Nineteen rounds of substitution on a nanobody against an ANTAR domain protein

The target is an ANTAR domain-containing protein from Cellulomonas pakistanensis, a bacterial protein whose domain family is known for binding RNA. The binder is a nanobody, a single antibody domain that meets its target mainly through three loops, CDR1, CDR2 and CDR3. The structures and outcomes described here were all computed: a structure prediction model judged how well each interface held together, and nothing was tested in the lab. Residues are numbered sequentially along each chain as shown.

Target sequence: MTTPGPGADDRGDDREMWVLLEAQMERHATVNQAIGCLMARRGCDVDDALLILVEHCLHRHITIHEAATQALAGTV

Starting nanobody: QVQLVESGGGLVQPRGSLRLSCAASGFTSSIILMSWYRQAPGKEREMVSTILTRGGATNYSDSVKGRFTISRDNAKNTVYLHMNSLKPEDTAVYYCNAFDGYDSPWGQGTQVTVSS

Co-folded model of the target and the binder:
């Protein structure tokens, strides 16, 4: 593939960055929802809820997004 | 990627103090939790202390509560372990760990030796 100019390369980089940013925002939304759910269910603050998720991740060897999904499903 | 470099280990007398440092570099803005672990010869690696990067909540193993303090310098992406009232049982290689939601890289460790 030829790079006809800086704009074309920059456009490619920009699109790839937008895809990564959008995916990151969606994962953050799920994690934030799980935090809110845990805060309500456990009667704890945001830091305690985040620690619950992270400890679950380390214990189960799963990602934070997977732990958040499990929390929303009621299994954490 | 996140890279971690521990420093500050050494030889210390019983009841002495040391401060360990763990400097993080790379994609440090994604780090959720930073931790200190230790491994003595012939033993499994065990958690010593953890700190959340958001809010700074800390946790400690029972064996170090009241003697060790974890702290974090956000501006330098550095975590410290302030070790007081050191005992020969604290002799170990101390490892820094960072969790970013996906991976948990380790540093290479720093040796702490408490003379008996």
């Amino acid at each position: 593939m030829t790079t006809p100019g800086p704009g074309a390369d920059d456009r490619g980089d920009d699109r790839e960055m937008w895809v990564l940013l959008e995916a990151q925002m969606e994962r953050h939304a799920t994690v934030n929802q799980a935090i809110g759910c845990l805060m309500a269910r456990r009667g704890c603050d945001v830091d305690d809820a985040l620690l619950i998720l992270v400890e679950h991740c380390l214990h189960r060897h799963i990602t934070i997004h997977e732990a958040a999904t499990q929390a929303l499903a009621g299994t954490v | 990627q996140v890279q971690l470099v521990e420093s500050g280990g050494g030889l210390v007398q019983p009841r002495g103090s040391l401060r360990l440092s763990c400097a993080a570099s790379g994609f440090t803005s994604s780090i959720i939790l930073m931790s200190w672990y230790r491994q003595a010869p012939g033993k499994e690696r065990e958690m010593v202390s953890t700190i959340l990067t958001r809010g700074g909540a800390t946790n400690y193993s029972d064996s170090v509560k009241g003697r060790f303090t974890i702290s974090r310098d956000n501006a330098k992406n550095t975590v410290y372990l302030h070790m007081n009232s050191l005992k020969p049982e604290d002799t170990a290689v101390y490892y820094c760990n960072a969790f970013d939601g996906y991976d948990s890289p380790w540093g290479q460790g720093t040796q702490v030796t408490v003379s008996s």

In its modelled pose, the starting nanobody sat on a largely greasy patch of target helix, with a loop at one edge. From CDR1, I32 touched the target's L50 and L33 touched its V54. From CDR2, L52 lay against the target's D47, L50 and L51, while R54 formed a salt bridge with D47 and also touched V46 and L50. From CDR3, F99 reached the target's V54, C57 and L58, Y102 rested on T63, and G101 made a backbone-to-backbone hydrogen bond with I64. This design was the first baseline. Each round changed one or more binder residues, and a variant replaced the baseline only if it was predicted to be better.

The first round made two substitutions, G55→L in CDR2 and G101→Q in CDR3. The pair was a poorer predicted binder, and the baseline stayed. G55 had only grazed the target's D47, while G101 held the backbone hydrogen bond with I64. The model gave no reliable placement for the variant, so its new contacts cannot be read. Both changes put a much larger side chain where glycine had been, and lack of room may be the reason, but the round cannot say which change mattered.

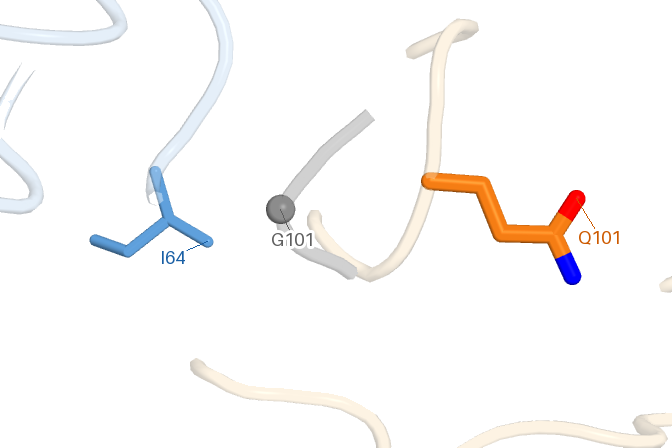
Close-up of G101→Q, with the variant laid onto the earlier design's pose: old side chain gray, new one orange, and the target's I64 blue. These views use one predicted model apiece and draw its polar contacts as dashes; the discussion ignores those that don't recur across predictions.

The next round tried Y102→E in CDR3. The substitution is predicted to be beneficial, and it became the new baseline. Y102 had rested on the target's T63, whereas E102 made only slight contact there. Elsewhere, the binder's F99 gained contact with the target's I64. The direct contacts do not explain the gain. The target's positively charged R27 is nearby, so the new negative charge may help, although no salt bridge was predicted.

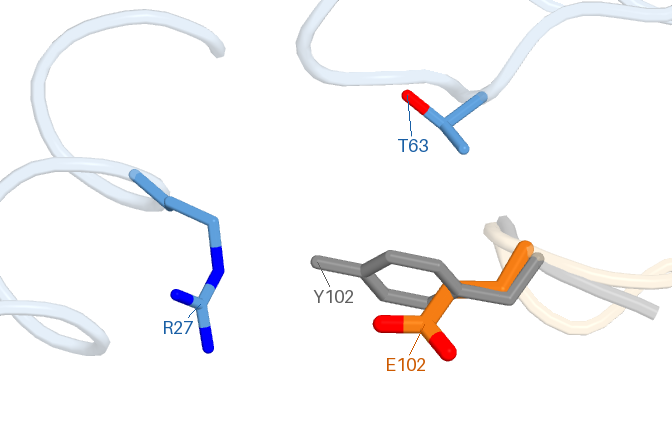
Close-up of Y102→E, with the target's R27 and T63.

Next came F99→Y, also in CDR3. It is predicted to destabilize the complex, so the baseline was kept. F99 lay against the target's V54, C57, L58 and I64, a greasy set of neighbors. No dependable pose emerged for Y99. Tyrosine is nearly the same shape as phenylalanine but carries a polar hydroxyl, which may be unwelcome in such surroundings.

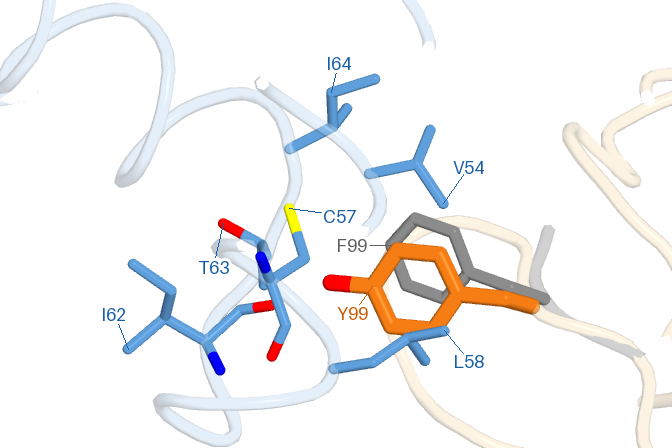
Close-up of F99→Y, with the variant laid onto the earlier design's pose, showing the target's V54, C57, L58, I62, T63 and I64.

The following round combined the same F99→Y with T53→V in CDR2. Predicted affinity is far lower, and the baseline did not change. T53 had made no steady contact with the target, and the variant's pose was too uncertain to show what V53 or Y99 did. F99→Y had already been unfavorable alone, so it probably contributed here. The effect of T53→V remains unresolved.

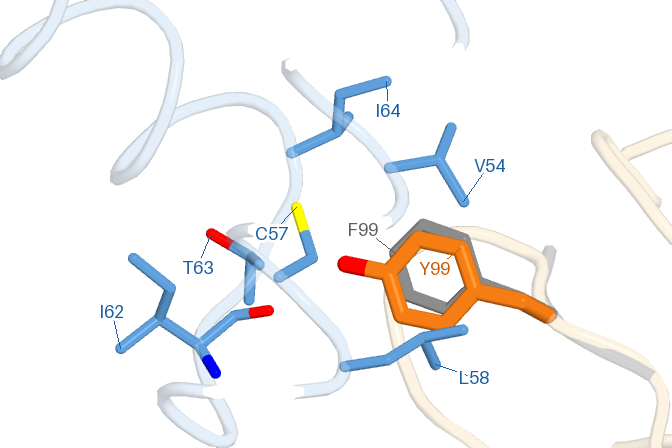
Close-up of F99→Y from the paired variant, laid onto the earlier design's pose, with the target's V54, C57, L58, I62, T63 and I64.

Position 99 was then changed again, this time with F99→H. The substitution is predicted to be strongly deleterious, leaving the baseline in place. Phenylalanine's contacts with the target's V54, C57, L58 and I64 had no trustworthy counterpart in the variant. Histidine is aromatic too, but its ring is smaller and more polar, a plausible mismatch for this greasy patch.

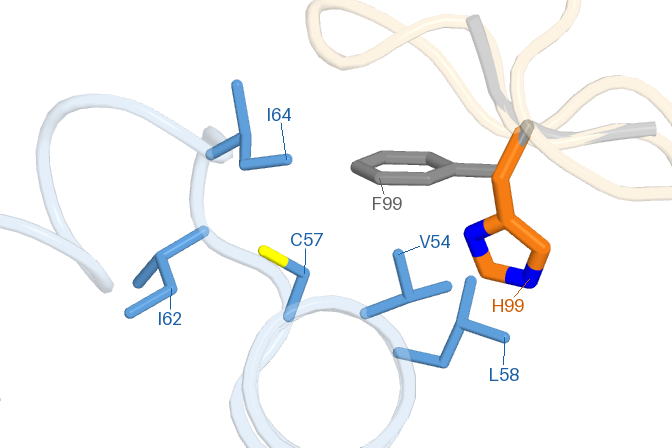
Close-up of F99→H, with the variant laid onto the earlier design's pose and the target's V54, C57, L58, I62 and I64 drawn.

In CDR1, the next substitution was L33→N. It is predicted to be neutral, and the baseline was retained. N33 still lay against the target's V54, as L33 had. The binder's L52 touched the target's L51 and R54 paired with D47, both contacts seen in the starting design, and N59 formed a hydrogen bond with E55. A polar side chain therefore seems tolerable at position 33, perhaps because it can keep the contact with V54.

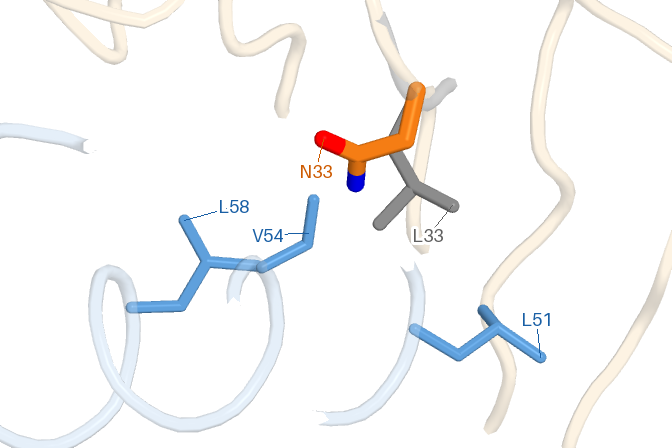
Close-up of L33→N, with the target's L51, V54 and L58.

Position 55 in CDR2 came up again with G55→S. This variant is a better predicted binder and became the new baseline. G55 had only skimmed the target's D47, but S55 formed a hydrogen bond with it, and the binder's L52 also touched L51. Serine is small and polar, so it may add a partner for the acidic D47 without demanding much space.

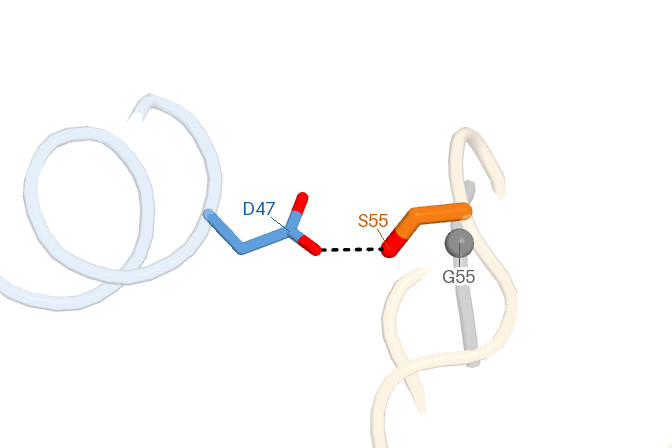
Close-up of G55→S, with the target's D47.

G101→F in CDR3 followed. Predicted affinity is much lower, and the baseline stood. The nanobody settled in a different pose, in which the backbone of F101 hydrogen-bonded to the target's N32 and its side chain lay against I35 and V46. The former backbone pairing between G101 and the target's I64 was gone. A bulky ring may simply not fit where glycine allowed the two chains to come close.

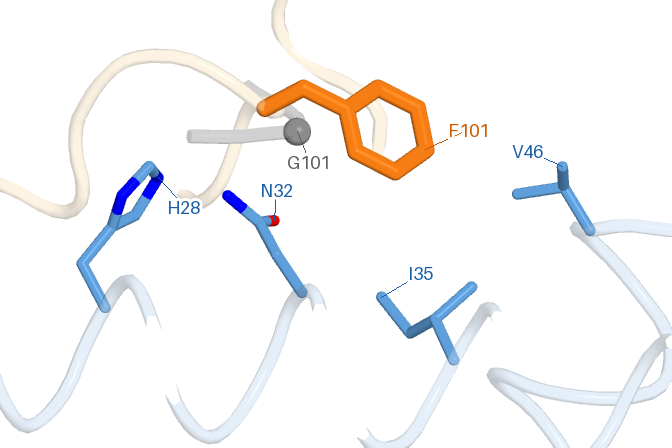
Close-up of G101→F, with the old binder laid onto the new pose and the target's H28, N32, I35 and V46 drawn.

The next round tested S104→V, near the end of CDR3. It is predicted to destabilize the complex severely, so the baseline carried on. S104 had made only light contact with the target's L58, and V104 had no reliable placement. So small an original contact does not account for so large a drop. Losing a polar side chain is one possible factor, but no more than that.

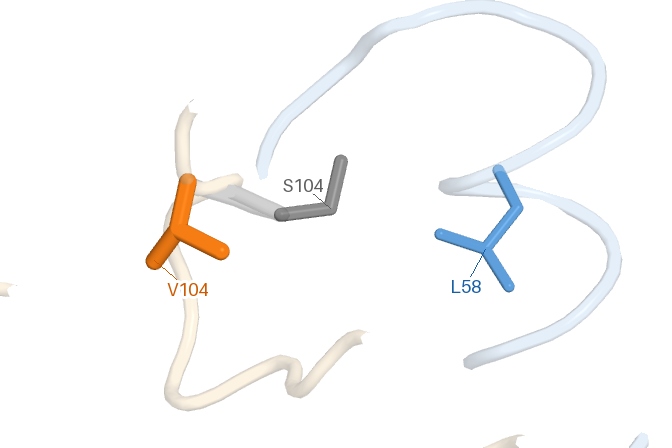
Close-up of S104→V, with the variant laid onto the earlier design's pose and the target's L58 drawn.

At the far end of CDR2, N59→R was tried. It is predicted to make no real difference, and the baseline was unchanged. N59 had lightly touched the target's L51. R59 lay against L51 more fully and formed a salt bridge with the target's D48, but the binder's F99 lost its contact with L58. The new charge pairing may have been offset by that loss.

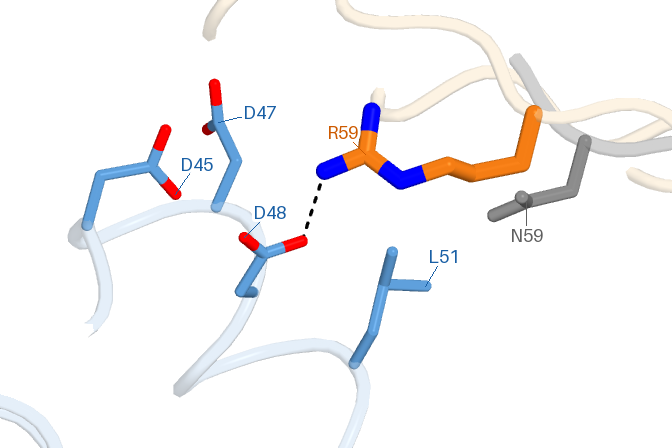
Close-up of N59→R, with the target's D45, D47, D48 and L51.

Position 55 was then given a longer side chain, S55→K. The result is a far poorer predicted binder, and the baseline held. S55 had hydrogen-bonded to the target's D47. K55 formed a salt bridge with D45 and lay against D47, but the whole binder adopted a different pose. Opposite charges should attract, so the likelier difficulty is that a long side chain does not suit the original fit.

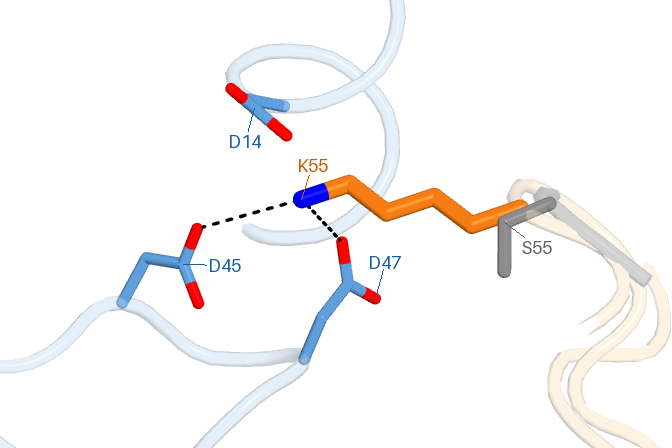
Close-up of S55→K, with the old binder laid onto the new pose and the target's D14, D45 and D47 drawn.

Beside it, R54→S removed a charge. The substitution is predicted to be neutral, and the baseline stayed as it was. R54 had touched the target's V46 and L50 and paired with D47, while S54 only brushed L50. The binder's L33 picked up a contact with L51. Losing a salt bridge at so little predicted cost suggests that this one contributes little overall.

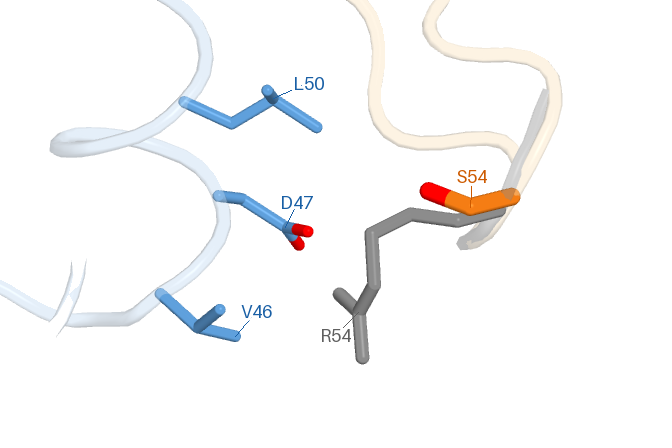
Close-up of R54→S, with the target's V46, D47 and L50.

Three substitutions came together next: R54→N in CDR2, with F99→H and G101→R in CDR3. Predicted affinity is far lower, and the baseline was not replaced. The original residues supplied the salt bridge with the target's D47, the greasy contacts with V54, C57, L58 and I64, and the backbone bond with I64. None could be traced in the variant, whose pose was unreliable. F99→H had been strongly unfavorable alone, so it is a likely contributor, but the round does not separate the three.

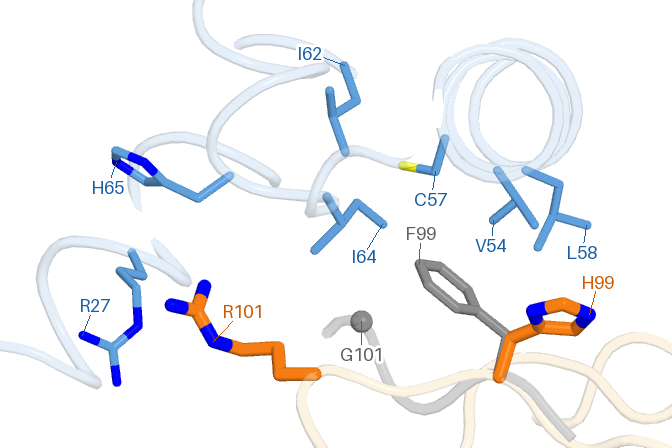
Close-up of F99→H and G101→R, with the variant laid onto the earlier design's pose, showing the target's R27, V54, C57, L58, I62, I64 and H65.

A subtler change followed in CDR2, L52→I. It is predicted to be highly deleterious, and the baseline remained. L52 had lain against the target's D47, L50 and L51, whereas I52 reached only L51 and the binder shifted to another pose. The two side chains are equally greasy and the same size, so the difference probably lies in their shape.

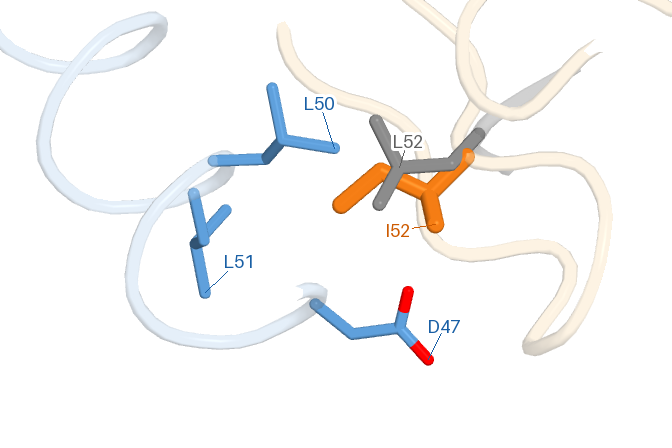
Close-up of L52→I, with the target's D47, L50 and L51.

Position 59 returned with N59→V. This variant is a much poorer predicted binder, and the baseline was kept. V59 lay against the target's V54 and L58, contacts N59 had not made, but in a different binder pose. More greasy contact was evidently not enough, and the loss of a polar side chain may have mattered.

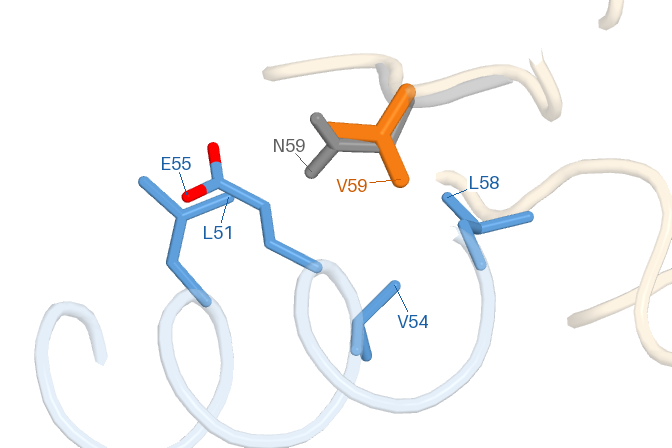
Close-up of N59→V, with the old binder laid onto the new pose and the target's L51, V54, E55 and L58 drawn.

The next round paired L33→T in CDR1 with N97→L in CDR3. Together they are predicted to stabilize the complex, and the pair entered the baseline. T33 kept the contact with the target's V54. N97 had made no steady contact, while L97 lay against L58. A new greasy contact on a greasy residue is a plausible source of the gain, though neither substitution was tested separately.

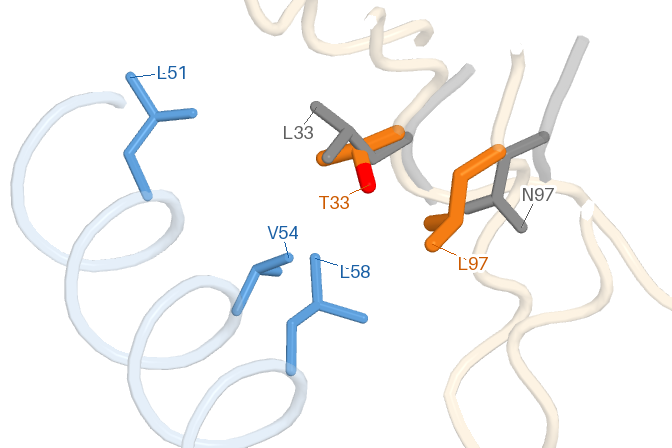
Close-up of L33→T and N97→L, with the target's L51, V54 and L58.

Three more were then combined: T50→I and T53→V in CDR2, and S104→R in CDR3. Predicted affinity is higher, and all three were carried into the new baseline. I50 lay against the target's L51 and E55, where T50 had only grazed L51. V53, like T53, made no steady contact. The side chain of R104 hydrogen-bonded to the backbone of the target's C57 and I62 and lay against H61. N59 also gained a hydrogen bond with E55. In exchange, I32 lost L50, R54 lost its salt bridge with D47, and F99 lost I64. The larger contacts of I50 and R104 may outweigh those losses, but the shares of the three cannot be separated.

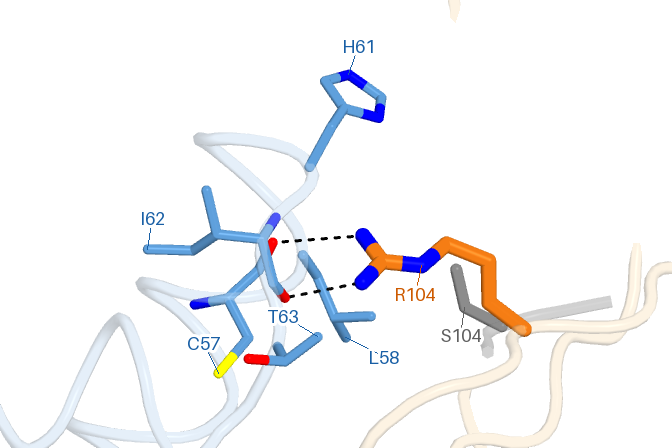
Close-up of S104→R, with the target's C57, L58, H61, I62 and T63.

F99→H was tried once more, now against this changed background. It is again predicted to be strongly deleterious, and the baseline stood. This time H99 kept the contacts with the target's V54, C57 and L58, R54 regained its salt bridge with D47, and R104 also touched L58. The contact pattern therefore does not explain the drop. Histidine's greater polarity among greasy neighbors remains a reasonable inference.

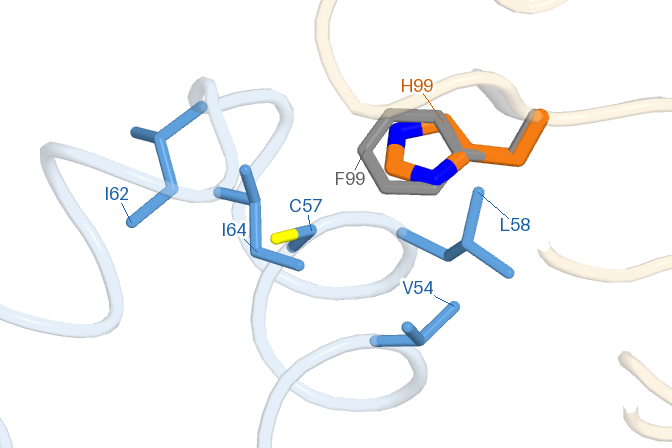
Close-up of F99→H on the later baseline, with the target's V54, C57, L58, I62 and I64.

The following round joined F99→V and R104→T, both in CDR3. The double variant is predicted to bind far more weakly, so the baseline was left alone. F99 had covered the target's V54, C57 and L58, and R104 had held the backbone of C57 and I62 while touching H61. No dependable pose showed what replaced them. Both new side chains are smaller and may reach less of the target, but the round cannot divide the blame.

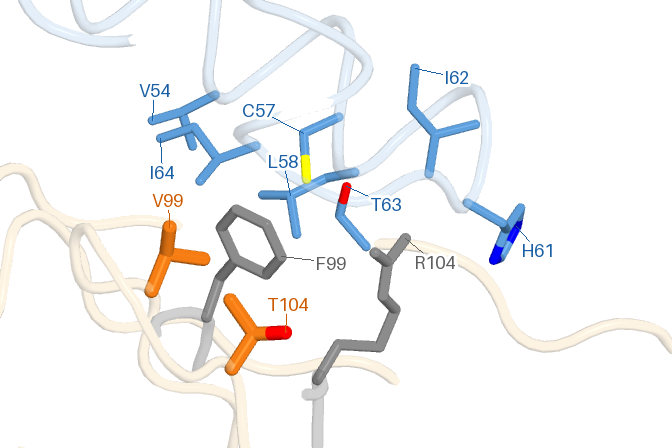
Close-up of F99→V and R104→T, with the target's V54, C57, L58, H61, I62, T63 and I64.

That ended the series, so the overall best was the baseline formed when T50→I, T53→V and S104→R joined the earlier L33→T, G55→S, N97→L and Y102→E. It is predicted to be a far better binder than the starting nanobody, with a confidently modelled interface.

Final nanobody: QVQLVESGGGLVQPRGSLRLSCAASGFTSSIITMSWYRQAPGKEREMVSIILVRSGATNYSDSVKGRFTISRDNAKNTVYLHMNSLKPEDTAVYYCLAFDGEDRPWGQGTQVTVSS

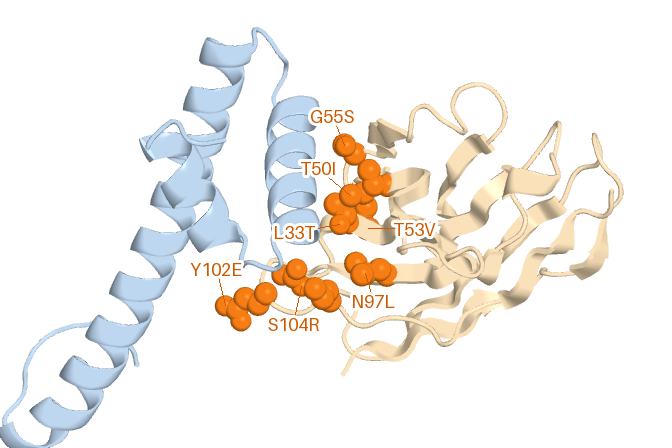
The whole final complex, with the target pale blue, the binder pale orange, and the side chains that differ from the start shown as orange spheres.

Taken together, the predictions favor a binder that covers the target's greasy helical patch and adds a few well-placed polar contacts around it. Position 99 is the clearest case: keep phenylalanine against V54, C57 and L58, since tyrosine and histidine were each unfavorable alone. Position 52 favors leucine over isoleucine, on L50, L51 and D47. Leucine at 97, on L58, and isoleucine at 50, on L51 and E55, are promising, but both arrived with other changes.

Near D47, position 55 favors a small polar serine, not a long lysine. The arginine at 54 looks dispensable, as serine did about as well. Position 59 accepts asparagine or arginine but not valine, and position 33 tolerates polar side chains that still touch V54. Position 101 is best left as glycine, whose backbone pairs with I64; phenylalanine was strongly unfavorable there, and larger polar side chains appeared only in losing combinations. Glutamate at 102 was favored over tyrosine, for reasons the contacts leave open. At 104, arginine looks useful for reaching the backbone of C57 and I62, though its own share is unproven, while valine is to be avoided.